# Fitting a nanobody to a SnoaL-like domain

How does a binder hold a surface that mixes opposite charges with small nonpolar patches? This site on a SnoaL-like domain-containing protein spans helices, a loop and a strand, and sets acids, arginines and a lysine among alanines. Any polar group that a binder covers gives up water and needs a suitable partner in return.

The target sequence is: MPNPPHGVRSTVQERRDFAEAYFAAAKSPDREQYLSLFHETAVVHDEGRSHEGLAGVRRWRDAVPPVRYRLREVTGPPAALRALAEVAGDFPGSPVTLCFTFERDEQGRITRLDITP

The starting nanobody sequence is: EVQLVESGGGVVQPGGSLRLSCAASGFTFSSFSLEWYRQAAGIERELIASITTGGPTNYVDSVKGRFTISRDNSENTMYLQMNSLRAEDTGLYYCAAEDLWDYSPDDDYWGQGTLVTVSS

Predicted structure:
Amino acid sequence: MPNPPHGVRSTVQERRDFAEAYFAAAKSPDREQYLSLFHETAVVHDEGRSHEGLAGVRRWRDAVPPVRYRLREVTGPPAALRALAEVAGDFPGSPVTLCFTFERDEQGRITRLDITP
Amino acid sequence: EVQLVESGGGVVQPGGSLRLSCAASGFTFSSFSLEWYRQAAGIERELIASITTGGPTNYVDSVKGRFTISRDNSENTMYLQMNSLRAEDTGLYYCAAEDLWDYSPDDDYWGQGTLVTVSS
């Protein structure tokens, strides 16, 4: 796809910028920066469990071991992004490709994150 | 040929400052996320700072507020400004470049490292 004209940022570029920022923060041990991406009432659904609010998200994220990410694609509108990413680390079944589905408010904060195979 | 070359390491007293540089060639620098890693003797290399293509940065807690990562895409160079250095900052510092969209993840690029020694 060609780049958009100067002065106009495409929805493609907006999706890629968000995904890069999310996964960079997710890879980083900077937990406060990671949590700043989320709305205070956000819900993360992962491995059949729901983690509610910033306290729930923090607890869930603190339990995740260090991992690496490789992005394959990001689709969808700003309010409902889907990222397909390979996740690799020191865990059984690594590497695994997962689908990250982000619901976001008008300020771009994550209100819901679903992580599925 | 891809090259990442670190420079700026040396010996410095506690409380001092150093600026590390990572000069890159052989790839499209602006398309890569950039990282600094630190390796102290006897432990695993740790990610201490990163900067994405769009500009957002991340830091490990032990360096936050003291170290600043930056990039100059026009000079194909990444920097690490290290202030208020402590003895525990002693180690080998590596720069790395990662294209998050590269389907073949084996192609992360690494420098050879520059030594920082913080001692009186």
């Amino acid at each position: 796809m060609p780049n958009p004209p100067h002065g106009v940022r495409s929805t493609v570029q907006e999706r890629r910028d968000f995904a890069e920022a999310y996964f960079a923060a997710a890879k980083s041990p900077d937990r406060e920066q990671y949590l700043s991406l989320f709305h205070e009432t956000a819900v993360v659904h992962d491995e059949g469990r729901s983690h509610e609010g910033l306290a729930g998200v923090r607890r869930w994220r603190d339990a995740v071991p260090p991992v690496r990410y490789r992005l394959r694609e990001v689709t969808g509108p700003p309010a409902a992004l889907r990222a397909l990413a390979e996740v690799a680390g020191d865990f059984p079944g690594s590497p695994v490709t997962l689908c990250f589905t982000f619901e976001r408010d008008e300020q771009g904060r994550i209100t819901r994150l679903d992580i599925t195979p | 040929e891809v090259q990442l070359v670190e420079s700026g390491g040396g010996v410095v007293q506690p409380g001092g400052s150093l600026r590390l540089s990572c000069a890159a060639s052989g790839f499209t620098f602006s398309s890569f996320s950039l990282e600094w890693y630190r390796q102290a003797a006897g432990i695993e290399r740790e990610l201490i700072a990163s900067i994405t293509t769009g500009g957002p940065t991340n830091y490990v807690d032990s360096v936050k507020g003291r170290f600043t990562i930056s990039r100059d895409n026009s000079e194909n160079t990444m920097y690490l400004q290290m202030n208020s250095l402590r003895a525990e900052d002693t180690g080998l510092y590596y720069c790395a470049a990662e294209d998050l969209w590269d389907y073949s993840p084996d192609d992360d690029y690494w420098g050879q490292g520059t030594l920082v020694t913080v001692s009186s």

All structures and outcomes here are computed, and none is confirmed by experiment. Numbering runs sequentially along each chain, with no antibody scheme. Every mutation is made in the nanobody, and each mutant is built on and compared with the template, meaning the best design so far.

## CDR3 at the target's strand, CDR1 at its lysine

Briefly, what does valine in place of Leu100 do to binding? It is predicted to improve it, and this mutant becomes the template. Both residues pack against target Leu71 and share a backbone-to-backbone hydrogen bond with it. The shorter valine loses contact with target Glu20, and binder Glu98 stops packing against target Arg70. Valine generally suits an extended backbone, but the contacts alone do not explain the gain.

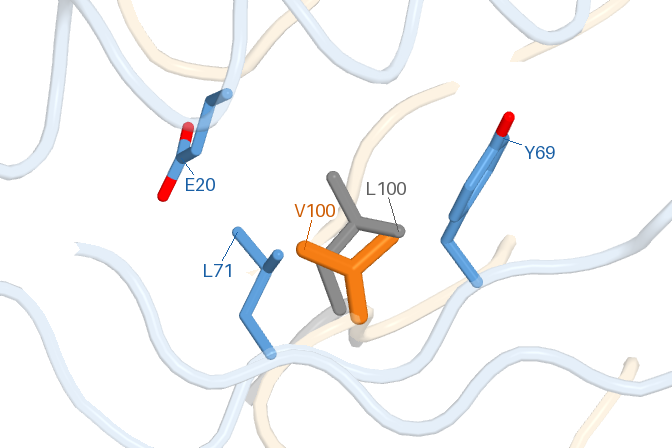
Valine (orange) in place of Leu100 (gray), with target Glu20, Tyr69 and Leu71 in blue. Throughout, dashed lines are the polar contacts of just the one model drawn; the text goes by what most predictions agree on, which may be fewer bonds.

Up, down or flat: where does binding go with aspartate in place of Glu35? Far down, by prediction. In CDR1, Glu35 forms a salt bridge with target Lys27, whereas the mutant cannot be placed reliably on the target. Aspartate keeps the charge but is one carbon shorter, which suggests that reach matters here.

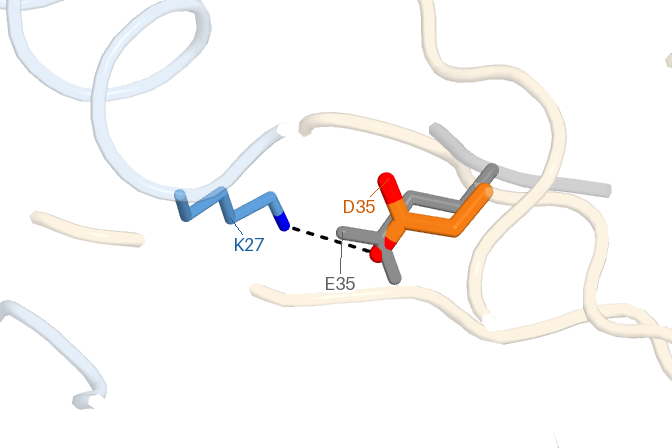
Aspartate in place of Glu35, with target Lys27.

Would you call glutamate in place of Val100 a gain or a loss for binding? Seemingly a large loss, as modelled. Valine lies against target Leu71, but glutamate yields no trustworthy complex. A likely difficulty is that it brings a negative charge beside both that nonpolar leucine and the target's acidic Glu20.

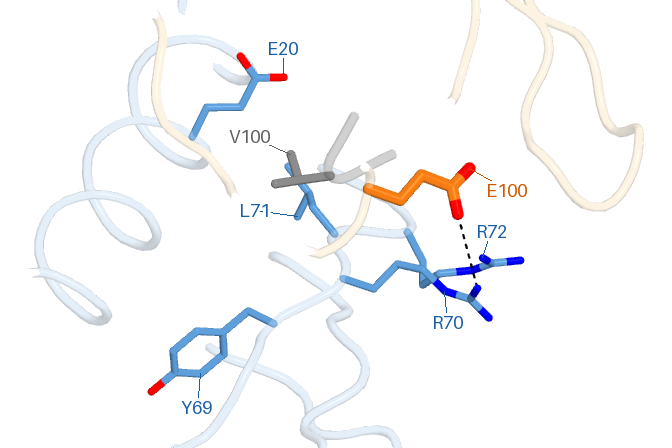
Glutamate in place of Val100, with target Glu20 and Tyr69 through Arg72.

Is arginine in place of Glu35 a gain, a loss or neutral for binding? A large predicted loss, with no dependable binding geometry. The acid that pairs with target Lys27 becomes a positive group, which would presumably repel it. The template keeps Glu35.

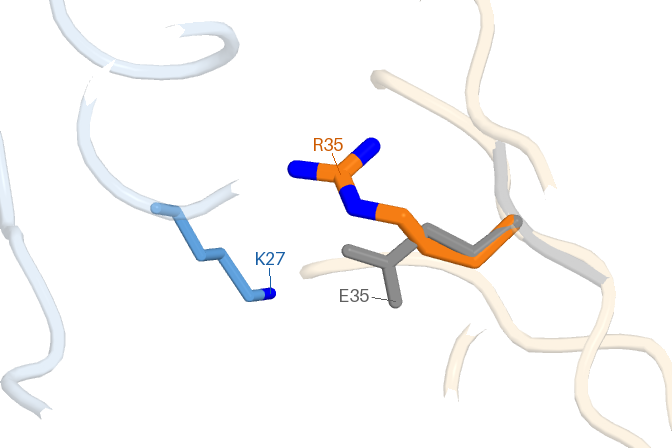
Arginine in place of Glu35, laid onto the template's pose beside target Lys27.

Agree or disagree: serine in place of Asp102 makes a better binder than the template? Agree, it is predicted to bind far better, and the mutation is carried forward. Asp102 only grazes target Arg70, while the backbone of Ser102 hydrogen bonds to target Arg70 and Arg72. Binder Val100 gains packing against target Glu20, although binder Tyr103 loses a hydrogen bond to the backbone of target Arg72. An acid looks attractive near arginines, yet a small neutral residue may let the loop settle more favorably.

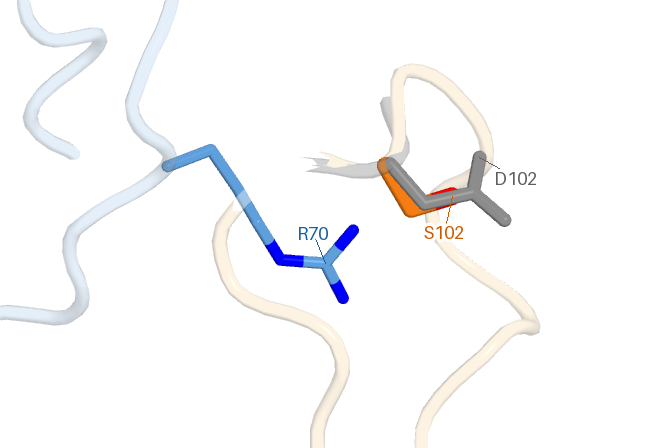
Serine in place of Asp102, with target Arg70.

## CDR3 and CDR2 around the helical face

In short, how does phenylalanine in place of Trp101 affect binding? It severely impairs predicted binding. Trp101 spans helix and strand, packing against target Arg16, Glu20, Leu71, Arg72 and Val74 and hydrogen bonding to that same glutamate. The mutant finds no convincing pose, plausibly because its smaller ring covers less surface and has no hydrogen bond donor.

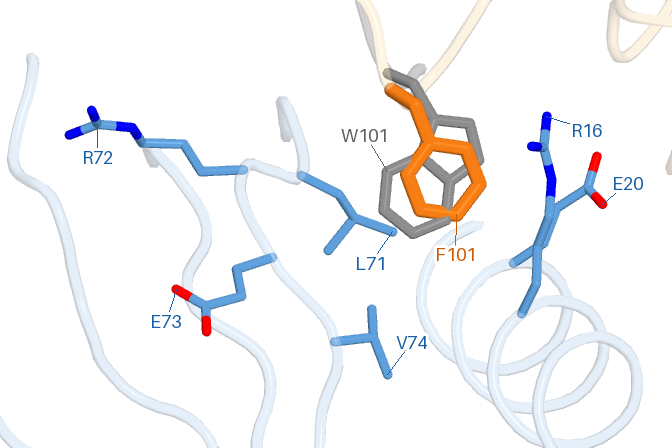
Phenylalanine in place of Trp101, with target Arg16, Glu20 and Leu71 through Val74.

Does binding go up, go down or stay flat with serine in place of Gly54? Up, in the prediction, so Ser54 joins the template. Glycine hardly reaches target Asp17, while serine packs against it. A small polar side chain probably fills a gap between CDR2 and this acidic part of the helix.

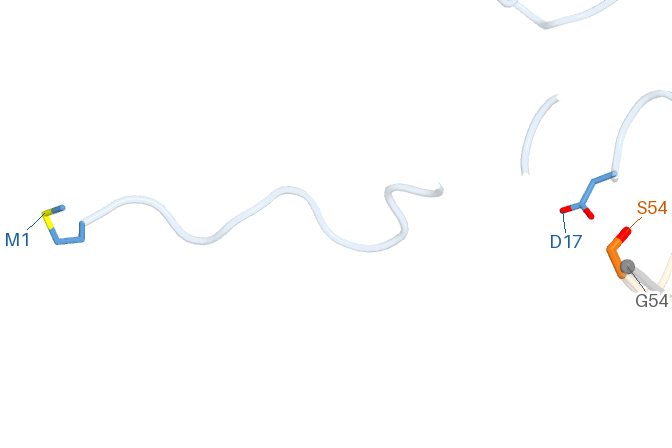
Serine in place of Gly54, with target Met1 and Asp17.

In your view, is glycine in place of Asp99 a gain or a loss for binding? The prediction points to a heavy loss. Asp99 merely brushes target Arg70, so direct contact does not explain why the mutant's placement becomes uncertain. The aspartate may support the shape of CDR3, which a flexible glycine could loosen.

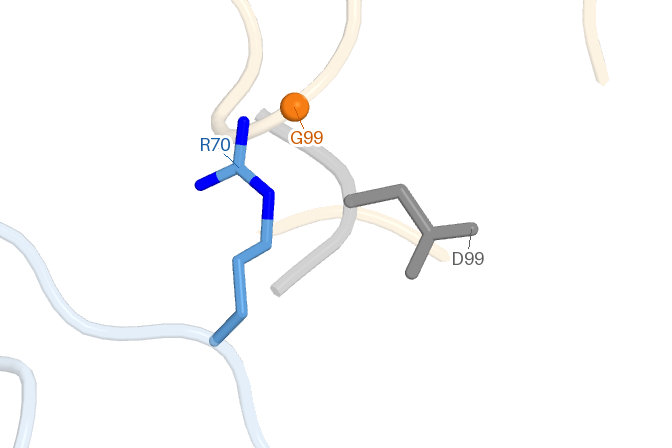
Glycine in place of Asp99, overlaid on the template's pose with target Arg70.

Gain, loss or neutral: which describes tyrosine in place of Trp101? Loss, and a large one in computed binding. Tryptophan's broad packing and its hydrogen bond to target Glu20 give way to an unreliable complex. Tyrosine can donate a hydrogen bond, yet it fares badly as phenylalanine does, suggesting that the size and geometry of the indole ring matter.

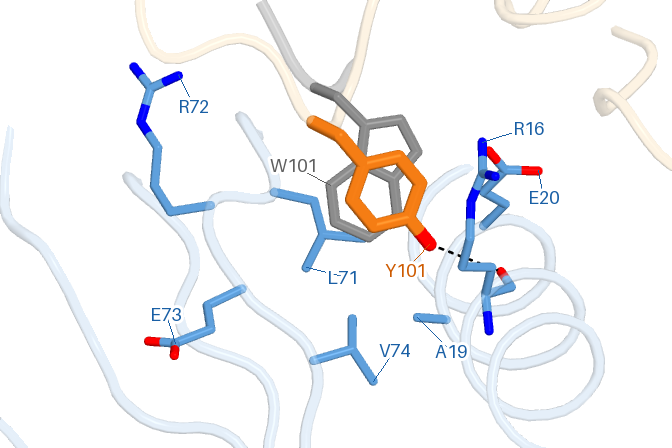
Tyrosine in place of Trp101, with target residues including Arg16, Glu20, Leu71 and Val74.

Would you agree or disagree that tyrosine in place of Asn58 improves on the template? Disagree; modelled binding is far worse. Asn58 rests against target Ala25 and Ser28. Tyrosine keeps those contacts, adds target Ala24 and Gln33, and hydrogen bonds to the backbone of target Ala21. However, binder Pro56 loses its packing on target Ala21, as does binder Val100 on target Glu20. The ring may win local contacts by wedging other parts of the interface apart.

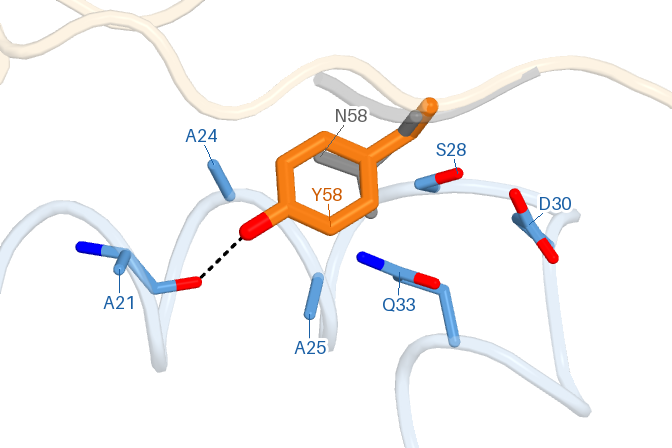
Tyrosine in place of Asn58, with target Ala21, Ala24, Ala25, Ser28, Asp30 and Gln33.

## The flanks of the interface

Briefly, what does tryptophan in place of Tyr103 do to binding? It has essentially no predicted effect, and Tyr103 stays. Either ring lies against target Arg72, while the mutant loses the contact between binder Val100 and target Glu20. The larger ring seems to find nothing more to hold.

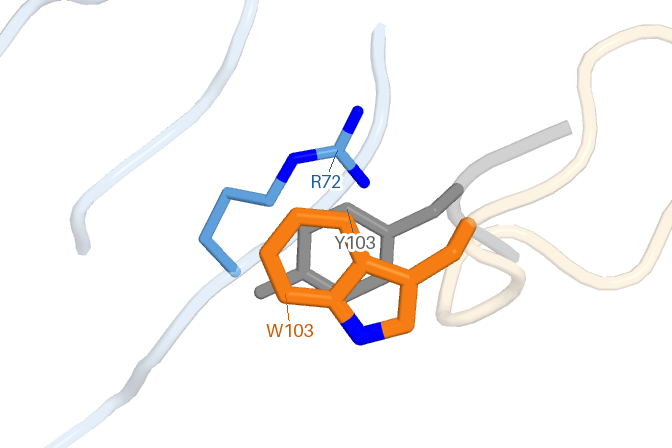
Tryptophan in place of Tyr103, with target Arg72.

Is binding up, down or flat with phenylalanine in place of Asn58? Sharply down, as computed. Like tyrosine, it adds target Ala24 and Gln33 to asparagine's contacts, while binder Pro56 and Val100 part from target Ala21 and Glu20, respectively. Since this happens with or without a hydroxyl, ring bulk is the likely cause.

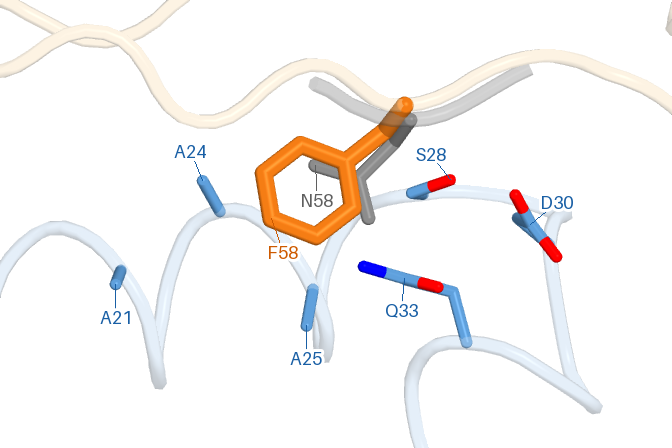
Phenylalanine in place of Asn58, with target residues including Ala24, Ala25, Ser28 and Gln33.

## CDR3 along the strand's arginines

Would you judge asparagine in place of Ser104 a gain or a loss? Seemingly neither; predicted binding is a wash, so Ser104 remains. Serine scarcely meets target Arg70, whereas the asparagine's backbone hydrogen bonds to it. That bond may do little more than replace one with water.

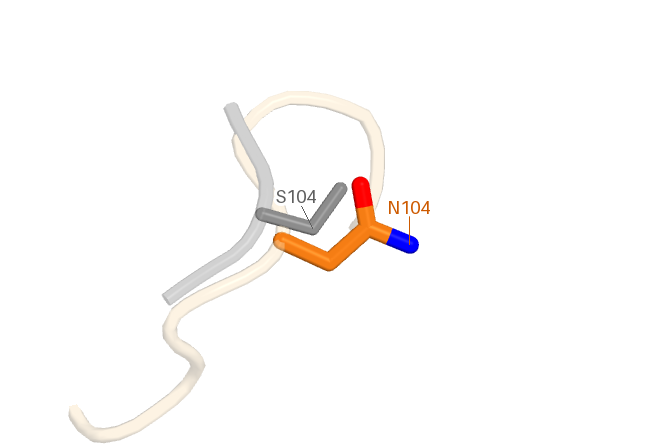
Asparagine in place of Ser104, with no target residue near enough to draw.

Does aspartate in place of Pro105 count as a gain, a loss or neutral? Neutral for modelled binding, and the template keeps proline. A glancing contact with target Arg70 becomes salt bridges with target Arg68 and Arg70. Their benefit could be offset by the cost of shedding water or by the loss of proline's rigidity.

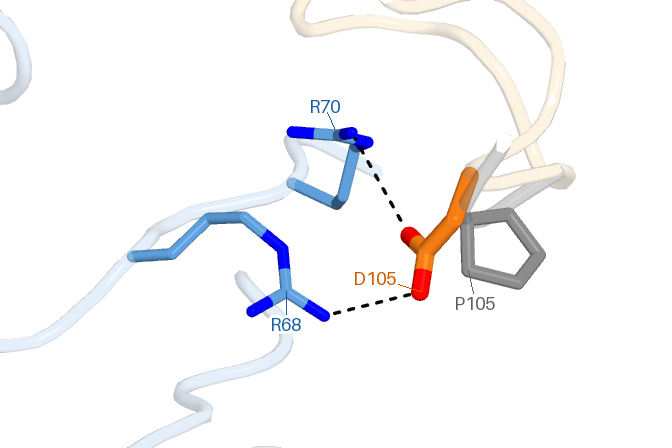
Aspartate in place of Pro105, with target Arg68 and Arg70.

Agree or disagree: leucine in place of Val100 makes a better binder than the template? Disagree; predicted binding is about equal, and valine stays. Both now pack against target Glu20 and Leu71 and keep the backbone hydrogen bond to the latter. Valine's earlier advantage does not show with binder Ser54 and Ser102 present, so it may depend on the surrounding sequence.

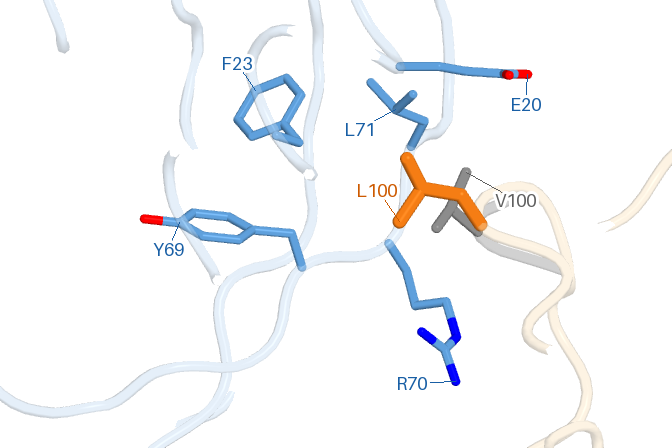
Leucine in place of Val100, with target Glu20, Phe23 and Tyr69 through Leu71.

How does phenylalanine in place of Tyr103 affect binding? No appreciable effect is predicted, and the template is unchanged. The ring still rests on target Arg72, though binder Val100 no longer packs against target Glu20. The hydroxyl appears dispensable, with all three aromatic side chains serving similarly.

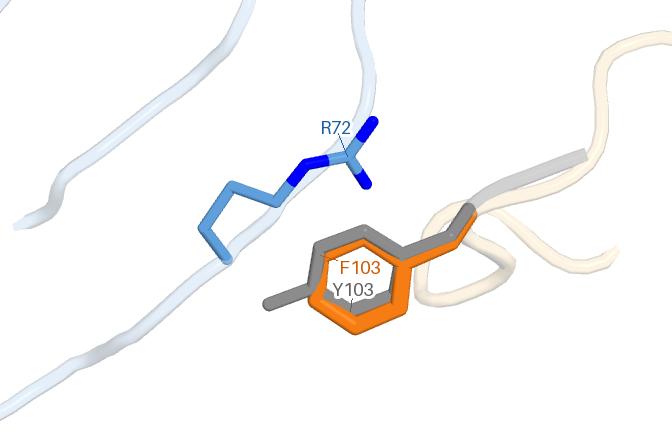
Phenylalanine in place of Tyr103, with target Arg72.

Up, down or flat: how does binding respond to threonine in place of Ser102? Down, according to the prediction. Serine's backbone hydrogen bond to target Arg72 disappears, and threonine only skims target Arg70. Binder Trp101 picks up target Glu73, while binder Val100 loses target Glu20. The added methyl group probably shifts the loop, so serine stays.

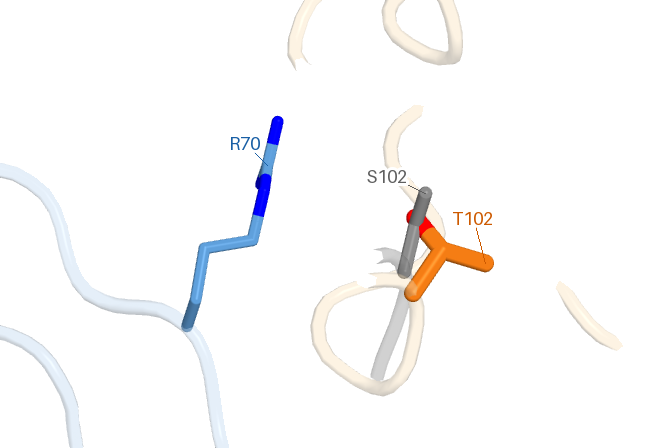
Threonine in place of Ser102, with target Arg70.

## CDR2 beside the target's Glu20

Would you say asparagine in place of Thr53 is a gain or a loss? Seemingly a large loss in computed binding. Thr53 hydrogen bonds to target Glu20, and the mutant has no well-defined bound arrangement. Asparagine can also donate hydrogen bonds, but its longer amide may not fit where the hydroxyl does.

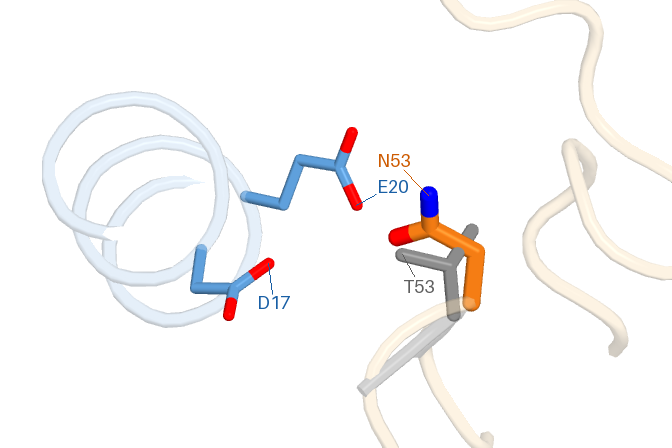
Asparagine in place of Thr53, superposed on the template's pose with target Asp17 and Glu20.

How would you label valine in place of Thr52: gain, loss or neutral? Neutral, by prediction, so Thr52 is retained. Threonine lightly touches target Glu20, Ala21 and Ala24. The similarly shaped valine packs against the first two, but binder Val100 loses its contact with target Glu20, and these changes may cancel.

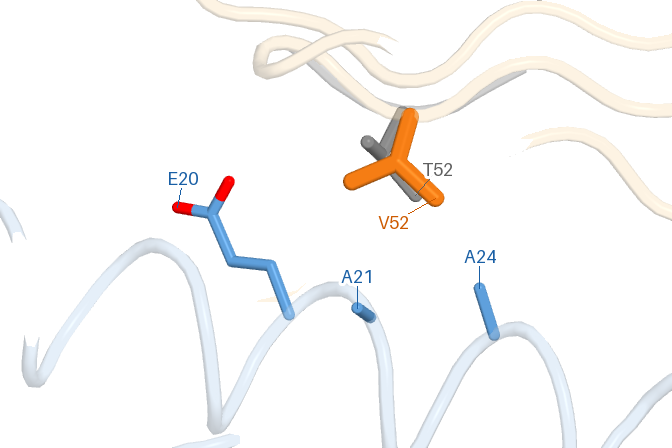
Valine in place of Thr52, with target Glu20, Ala21 and Ala24.

## The interface as a whole

The best design combines serine in place of Gly54, valine in place of Leu100 and serine in place of Asp102. It is predicted to bind far better than the starting nanobody, with a confidently modelled interface.

Its sequence is: EVQLVESGGGVVQPGGSLRLSCAASGFTFSSFSLEWYRQAAGIERELIASITTSGPTNYVDSVKGRFTISRDNSENTMYLQMNSLRAEDTGLYYCAAEDVWSYSPDDDYWGQGTLVTVSS

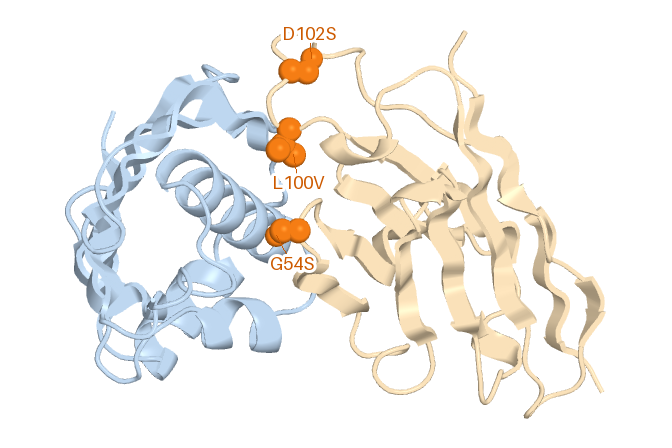
The final complex, with the target pale blue, the binder pale orange and the side chains that differ from the start as orange spheres.

What does this target want from a binder? The predictions favor tryptophan at binder position 101 to span helix and strand, threonine at 53 to hydrogen bond with target Glu20, and glutamate at 35 to reach target Lys27. They also favor valine or leucine at 100 against target Leu71, small serines at 54 and 102, and keeping Asp99 and Asn58. Modelled salt bridges from binder Lys64, Glu98 and Asp108 add to the interface, though no mutant tests them.

Binder position 103 accepts any of the three rings tried, and added contacts at 52, 104 and 105 bring no predicted benefit. The predictions argue against a shortened or reversed charge at 35, an acid at 100, a smaller ring at 101, an aromatic ring at 58, glycine at 99, asparagine at 53, and aspartate or threonine at 102.